# Mutations in a nanobody directed at a PqqD family protein

The starting design was a 115-residue nanobody, modelled with its CDR loops against a largely helical face of a PqqD family protein from Bacteriovoracales.

Target sequence: MQNLIETLNSLSFNEDEFVCNHEKENSITYVVPLSPSSEDIFEVKGLAYYFFNIIISSSKTKEKEIEKLHKVILEKYGIPEEKLLSDIDSFLKTAMEQKILVL

Starting design: QVQLQESGGGLVQPGGSLRLSCAASGSSGGDYSMGWYRQPPGKQREWVATISEDGKQHYADSVKGRFAISRDNAKNTVYLQMNDLKPEDTAVYYCNAVTFNFESWGQGTQVTVSS

Predicted structure:
């Protein structure tokens, strides 16, 4: 959790290369490349939707919002904390590999 | 890219039983829960039962004591045993899976309870 918080504080949305289209009714964010040579749309959905939208927000309380969401998920699903942290880490790595989130 | 396939629906008389199955295939990254929803004719989809990966079960009040949800994690399959079926249980039953990266739905299986 500590390393996750440090990573989140250093990440930002790559608004130079992407735009978000939020579909709140279905809890999906579509990340659309601005480049005409790219046709791949990245979909952020599931629980990742809620983490992603906290991360890209301008909120000054992101760390508290992430901590609260993390605790709620652990309680609701009764999963080991390591599993949730691994899933979050994998999502962040994918988003960084796609250059959607940048340092 | 979890694909969910329901099976076991059909026509049954009141008081009868059916067992629904939902098999998950494809890459999920590990699901957090699977469950069943149903859509009665002309009504909104409604929650029926959910089972967590650790086996914690939850039921809607209308099915408690008659339905039992169970899970085989090795096969990524969830079962819904439906007993003492009533005409109001008539619906399309949908399997649902929640993972970190997506929420997936099956195509549905019809359950009809009629004399």

Residues were numbered sequentially along each chain, not by an antibody convention. All structures and binding effects were computed rather than measured.

The binder's Phe100, in CDR3, lay against target Leu47, Ala48, Phe51, Leu84, Asp87, Ile88 and Phe91, and formed backbone hydrogen bonds with Leu47 and Ala48. Binder Tyr32, Ser33 and Val98 gathered around target Tyr77, while binder Glu53 made a salt bridge with target Lys83.

## H58K/F100M

As far as predicted binding went, H58K/F100M was beneficial, and it became the current lead. In CDR2, His58 had made no steady contact, whereas Lys58 reached target Glu75, Lys76 and Gly78. Flexible Met100 kept the backbone bonds and most of the hydrophobic contacts, giving up target Leu84 and Phe91. Binder Tyr37 gained hydrogen bonds to target Lys76 and Tyr77, while binder Tyr32 lost some packing. Neither mutation could be credited alone.

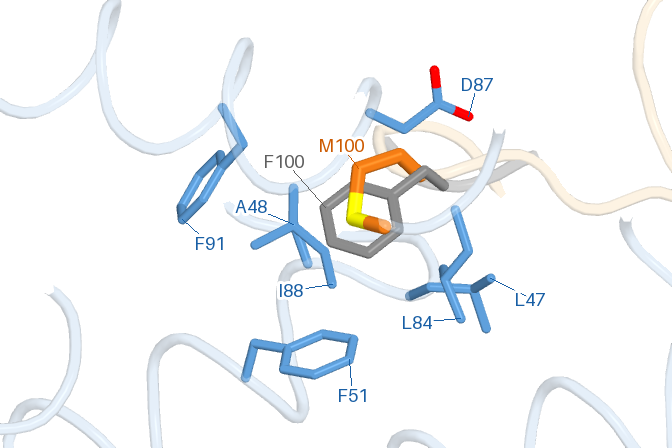
F100M (old side chain gray, new orange) among target residues in blue, including Leu47, Phe51 and Ile88. Dashes in these pictures mark polar contacts in a single prediction; a bond that most other predictions lack is treated as absent in the text.

## M100T/N101F/F102T

This CDR3 variant was predicted to lose affinity against the current lead. Thr100 kept the backbone bonds and hydrogen-bonded to target Asp87, but no longer packed against Leu47, Ala48 or Phe51. Phe101 gained contact with target Asp87 and Phe91, and position 102 remained peripheral. The short, polar threonine probably left the hydrophobic site underfilled.

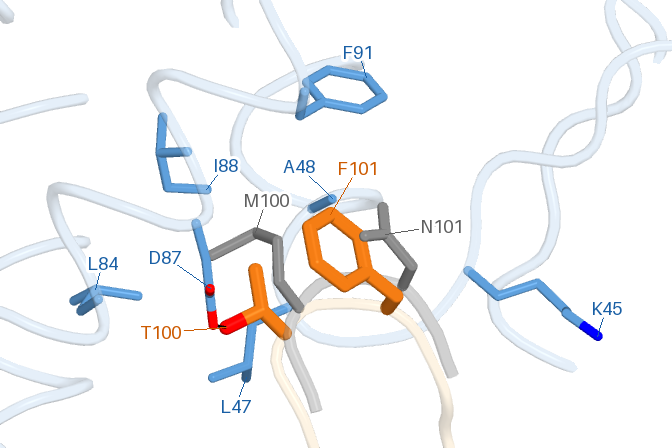
M100T and N101F beside target Leu47, Asp87 and Phe91.

## T99L/F102S

The modelled interface after T99L/F102S was plausibly less stable. Leu99 retained the backbone bond to target Leu47, and Ser102, like the phenylalanine, only grazed target Lys45 and Gly46. The contacts did not explain the decline.

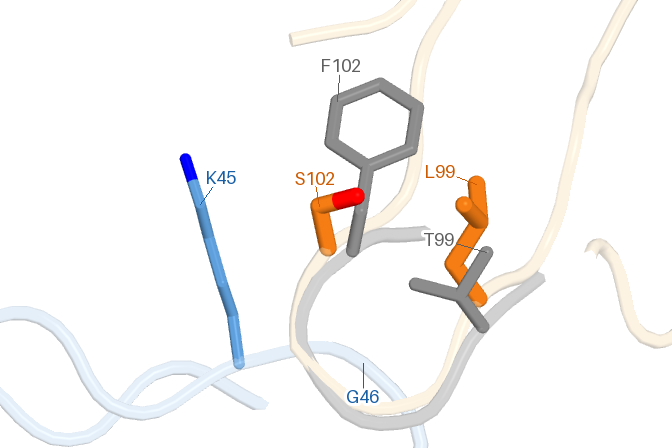
T99L and F102S with target Lys45 and Gly46.

## S33L/T50P/K58G

According to the prediction, S33L/T50P/K58G made the binder far worse at holding the target, and no reliable complex emerged. In the current lead, Ser33 and Thr50 touched target Tyr77, and Thr50 hydrogen-bonded to the Lys76 backbone. Proline could not donate that bond and glycine removed the Lys58 side chain, so several supports may have gone together.

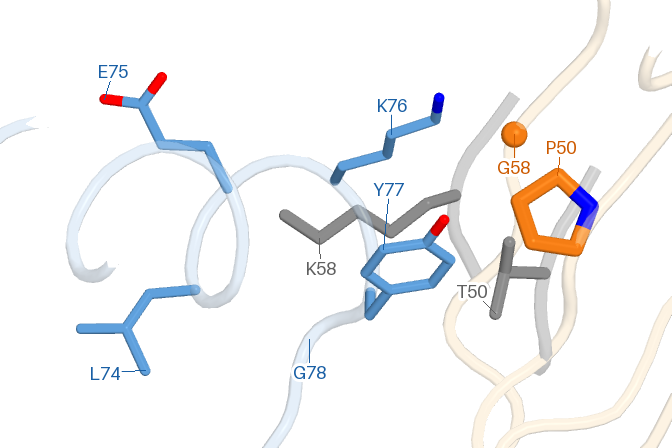
K58G and T50P near target Glu75, Lys76, Tyr77 and Gly78.

## S33L/S52I

All told, this variant was expected to bind much more weakly, and its placement was uncertain. Both binder serines, in CDR1 and CDR2, had lain near target Tyr77, where bulkier branched side chains may not have fitted.

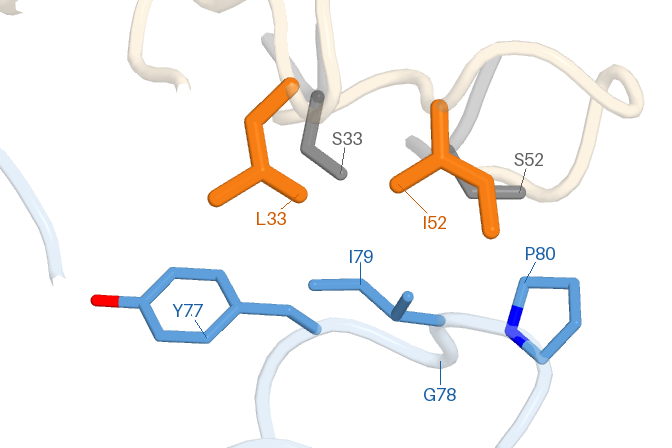
S33L and S52I beside target Tyr77, Gly78 and Ile79.

## S33R/S52R/V98S

For predicted binding, S33R/S52R/V98S was strongly detrimental and gave no dependable pose. Long, charged arginines replaced the small serines near target Tyr77, while Ser98 removed a hydrophobic side chain that had touched target Leu47 and Tyr77. Crowding or lost packing could each have contributed.

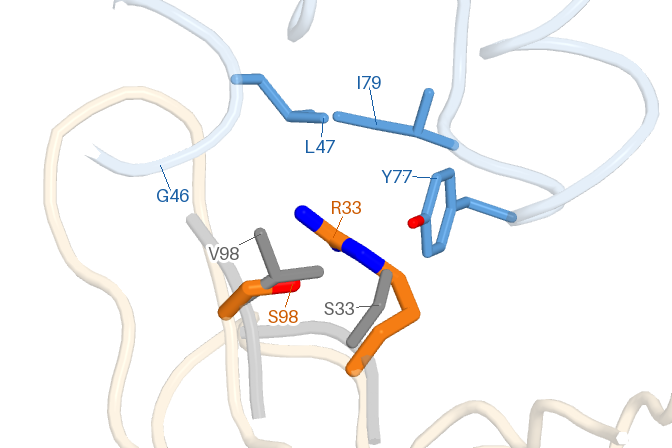
S33R and V98S with target Leu47, Tyr77 and Ile79.

## T99N

The T99N variant gained predicted affinity and became the current lead. Asn99 made the same backbone bond to target Leu47, while binder Ser33 and Tyr37 lost packing against target Tyr77 and Lys76, respectively. Contacts therefore offered no explanation, although asparagine's wider range of backbone conformations might have suited the loop.

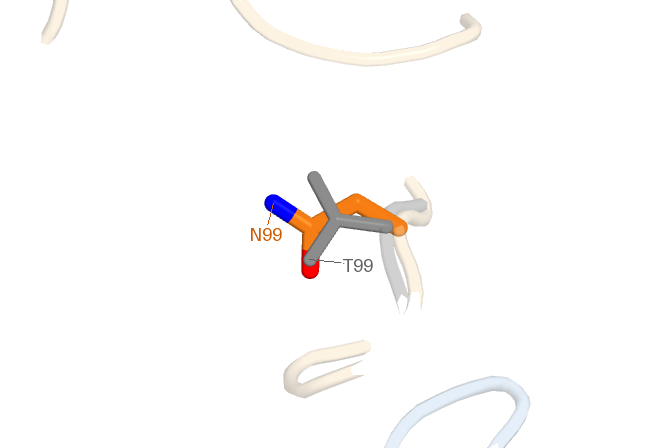
T99N, with no target residue close enough to be drawn.

## S33V/N99W

The predicted interface after S33V/N99W was much less stable, with no credible binding orientation. Ser33 had only skimmed target Tyr77 and Ile79, and Asn99 had bound through its backbone. Added bulk at either binder position may have disturbed the fit.

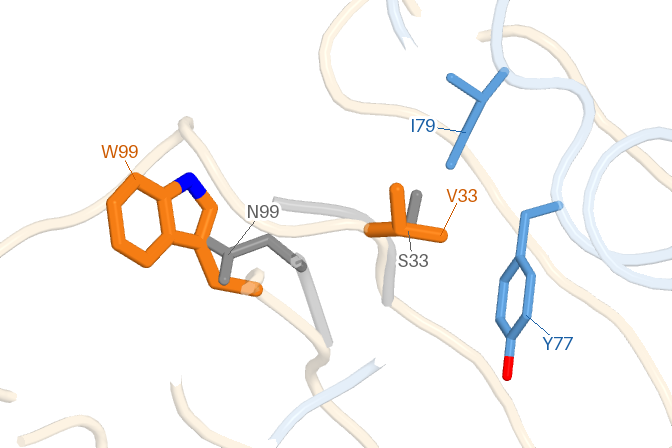
S33V and N99W, with the variant laid onto the earlier design's pose, near target Tyr77 and Ile79.

## S33D/F102L/E103D

According to the prediction, these mutations left the binder far worse at holding the target. Asp33 gained contact with target Tyr77 and a hydrogen bond to the Gly78 backbone, Asp103 rested against target Gly46, and Leu102 stayed marginal. However, binder Lys56 and Lys58 both lost their packing on Gly78. That loss, or the cost of partly burying a carboxylate, may have outweighed the additions.

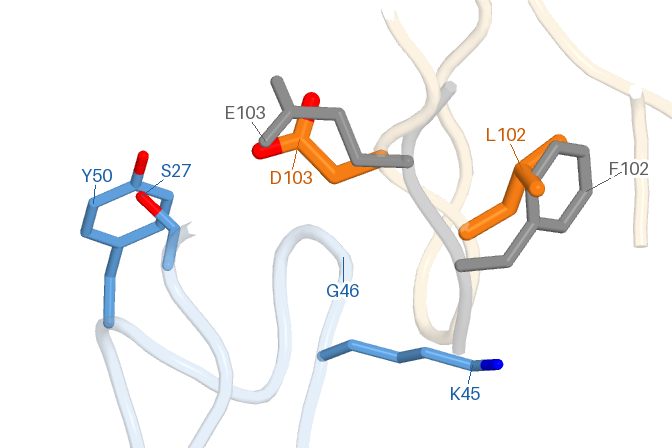
E103D and F102L near target Lys45, Gly46 and Tyr50.

## K56T

All told, the K56T variant was predicted to bind about as well as the current lead, and it was not adopted. Shorter Thr56 almost lost the contact that Lys56 had made with target Gly78, suggesting that this CDR2 contact mattered little by itself.

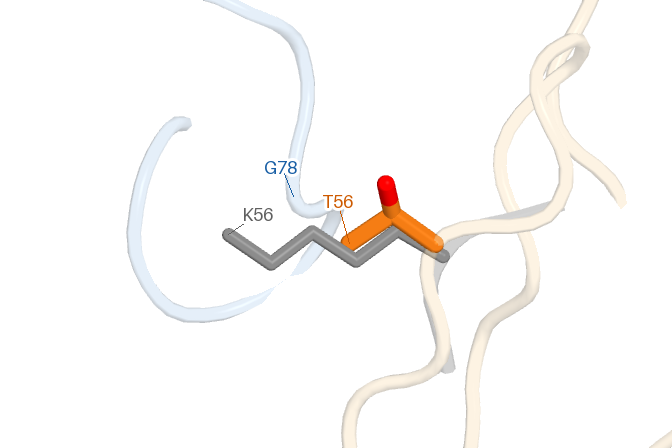
K56T beside target Gly78.

## K58W/M100Y

In terms of predicted binding, K58W/M100Y was highly detrimental, and the complex could not be modelled with confidence. Tryptophan replaced the flexible lysine beside target Glu75 and Lys76. Since phenylalanine had fitted at binder position 100, any difficulty with tyrosine more likely arose from its hydroxyl than its ring.

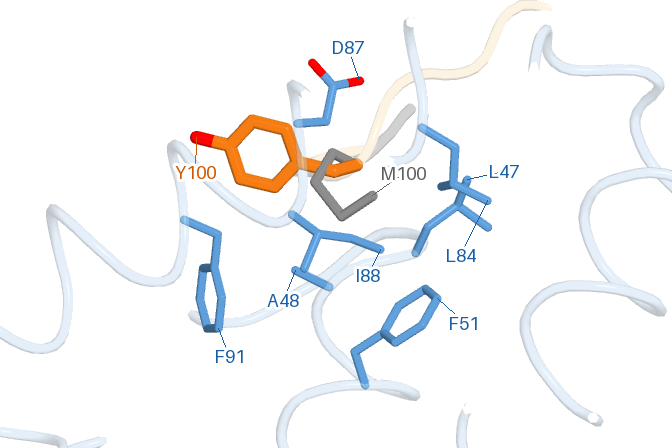
M100Y among target Leu47, Phe51, Leu84 and Ile88.

## S33A/V98I/N101W

This variant gained predicted affinity and became the current lead. Ala33 remained small and only brushed target Tyr77. Ile98 kept the valine's contacts with target Leu47 and Tyr77 and added Gly46. Where Asn101 had scarcely reached the target, Trp101 lay against its Ser90 and Phe91. Greater hydrophobic coverage was a plausible cause, though no mutation was tested separately.

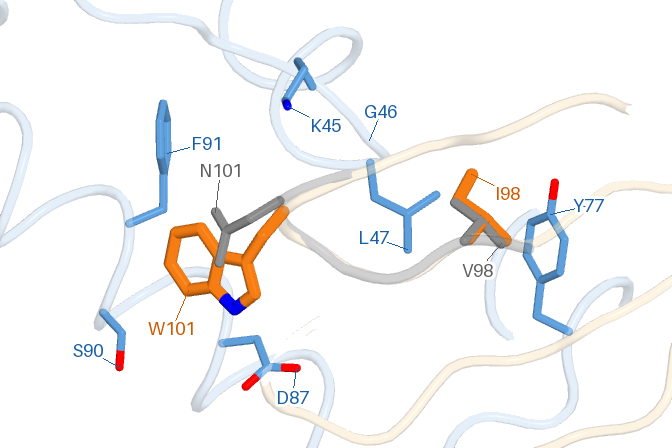
V98I and N101W with target Leu47, Tyr77, Ser90 and Phe91.

## T50P/N99Y

The modelled interface after T50P/N99Y was far less stable and had no well-defined pose. Proline again removed the hydroxyl that bonded to the target's Lys76 backbone, and could have distorted the binder's strand. Tyr99 also placed a large ring at a position that had bound target Leu47 through its backbone.

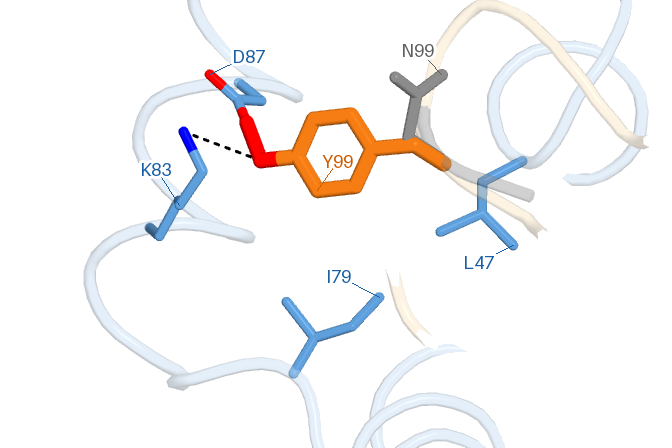
N99Y near target Leu47, Lys83 and Asp87.

## S52T/N99R/E103D

According to the prediction, S52T/N99R/E103D made the binder much worse at holding the target, leaving its position unresolved. Binder Ser52 and Glu103 had made only glancing contacts. Arg99 fitted the pattern of larger residues faring poorly there, but the other mutations had no separate test, and E103D had also appeared in an earlier weak variant.

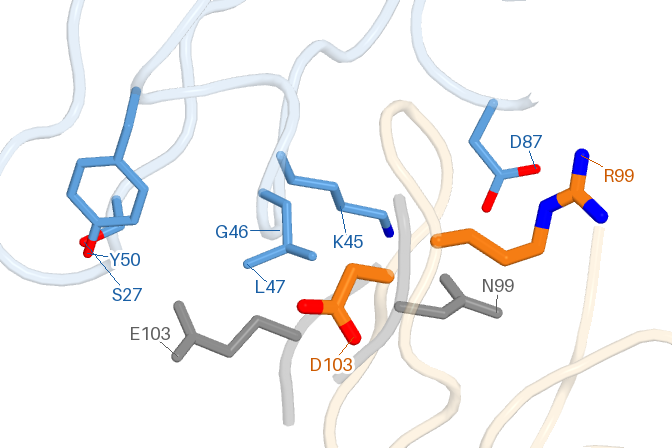
N99R and E103D with target Gly46, Leu47, Tyr50 and Asp87.

## M100E

All told, the M100E variant was expected to bind far more weakly, and no trustworthy pose was found. Met100 had nestled among target Leu47, Ala48, Phe51 and Ile88. Glutamate presumably paid heavily for bringing a charge into this hydrophobic site, close to the like-charged target Asp87.

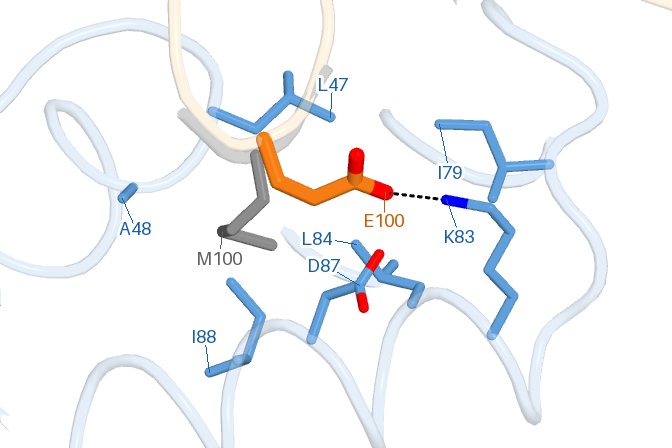
M100E among target Leu47, Ala48, Asp87 and Ile88.

## N96Y/E103Y

As far as predicted binding went, N96Y/E103Y was strongly detrimental. Both positions had been marginal, but Tyr96 now packed against target Tyr77, while Tyr103 touched target Gly46 and Tyr50 and hydrogen-bonded to Tyr77. Binder Tyr37 lost its own bond to Tyr77, and binder Ile98 lost contact with Gly46. The new rings may have displaced better interactions.

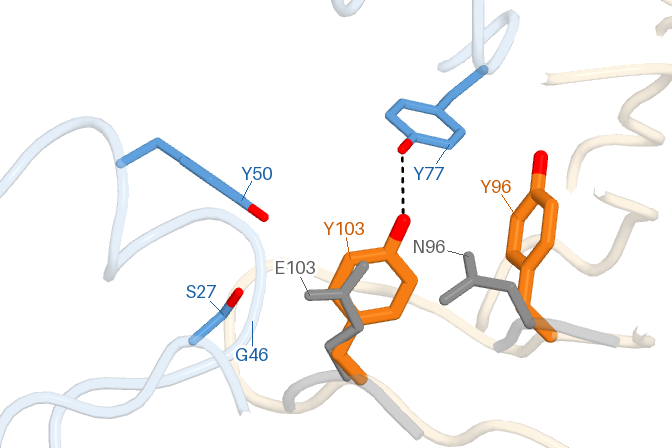
E103Y and N96Y near target Gly46, Tyr50 and Tyr77.

## The final design

The best design carried S33A/H58K/V98I/T99N/F100M/N101W. It was predicted to bind far better than the starting design, with a confidently modelled interface.

Final design: QVQLQESGGGLVQPGGSLRLSCAASGSSGGDYAMGWYRQPPGKQREWVATISEDGKQKYADSVKGRFAISRDNAKNTVYLQMNDLKPEDTAVYYCNAINMWFESWGQGTQVTVSS

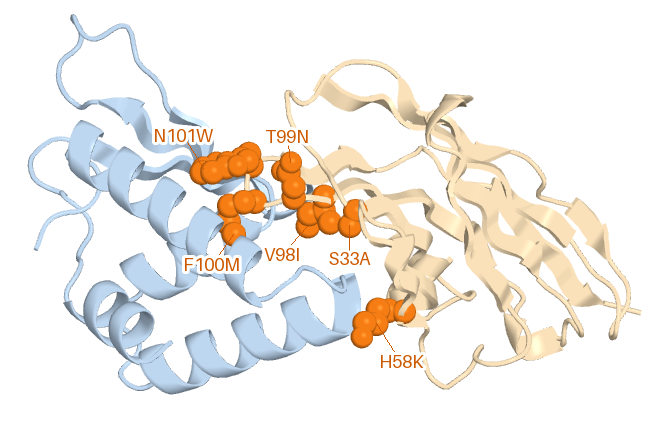
The final complex, with the target pale blue, the binder pale orange and side chains that differ from the start as orange spheres.

## What the target wants from a binder

The predictions favored a CDR3 whose backbone at positions 99 and 100 bonded to target Leu47 and Ala48, with a hydrophobic side chain such as Met100 reaching Phe51 and Ile88. Alongside it, binder Ile98 covered target Leu47 and Tyr77, and binder Trp101 covered target Ser90 and Phe91. Asparagine was preferred at binder position 99.

The target's stretch from Glu75 to Gly78 provided a second anchor. The favored designs met it with hydrogen bonds from binder Tyr37 and Thr50 and packing from binder Trp47 and Lys58, while binder position 33 stayed as small as serine or alanine.

The predictions disfavored charge at binder position 100 most directly. Evidence from combined mutations also argued against polar residues there, larger side chains at 33, 52 and 99, proline at 50, and paired tyrosines at 96 and 103. Added contacts did not guarantee stronger predicted binding, particularly when existing ones were lost around target Tyr77 and Gly78.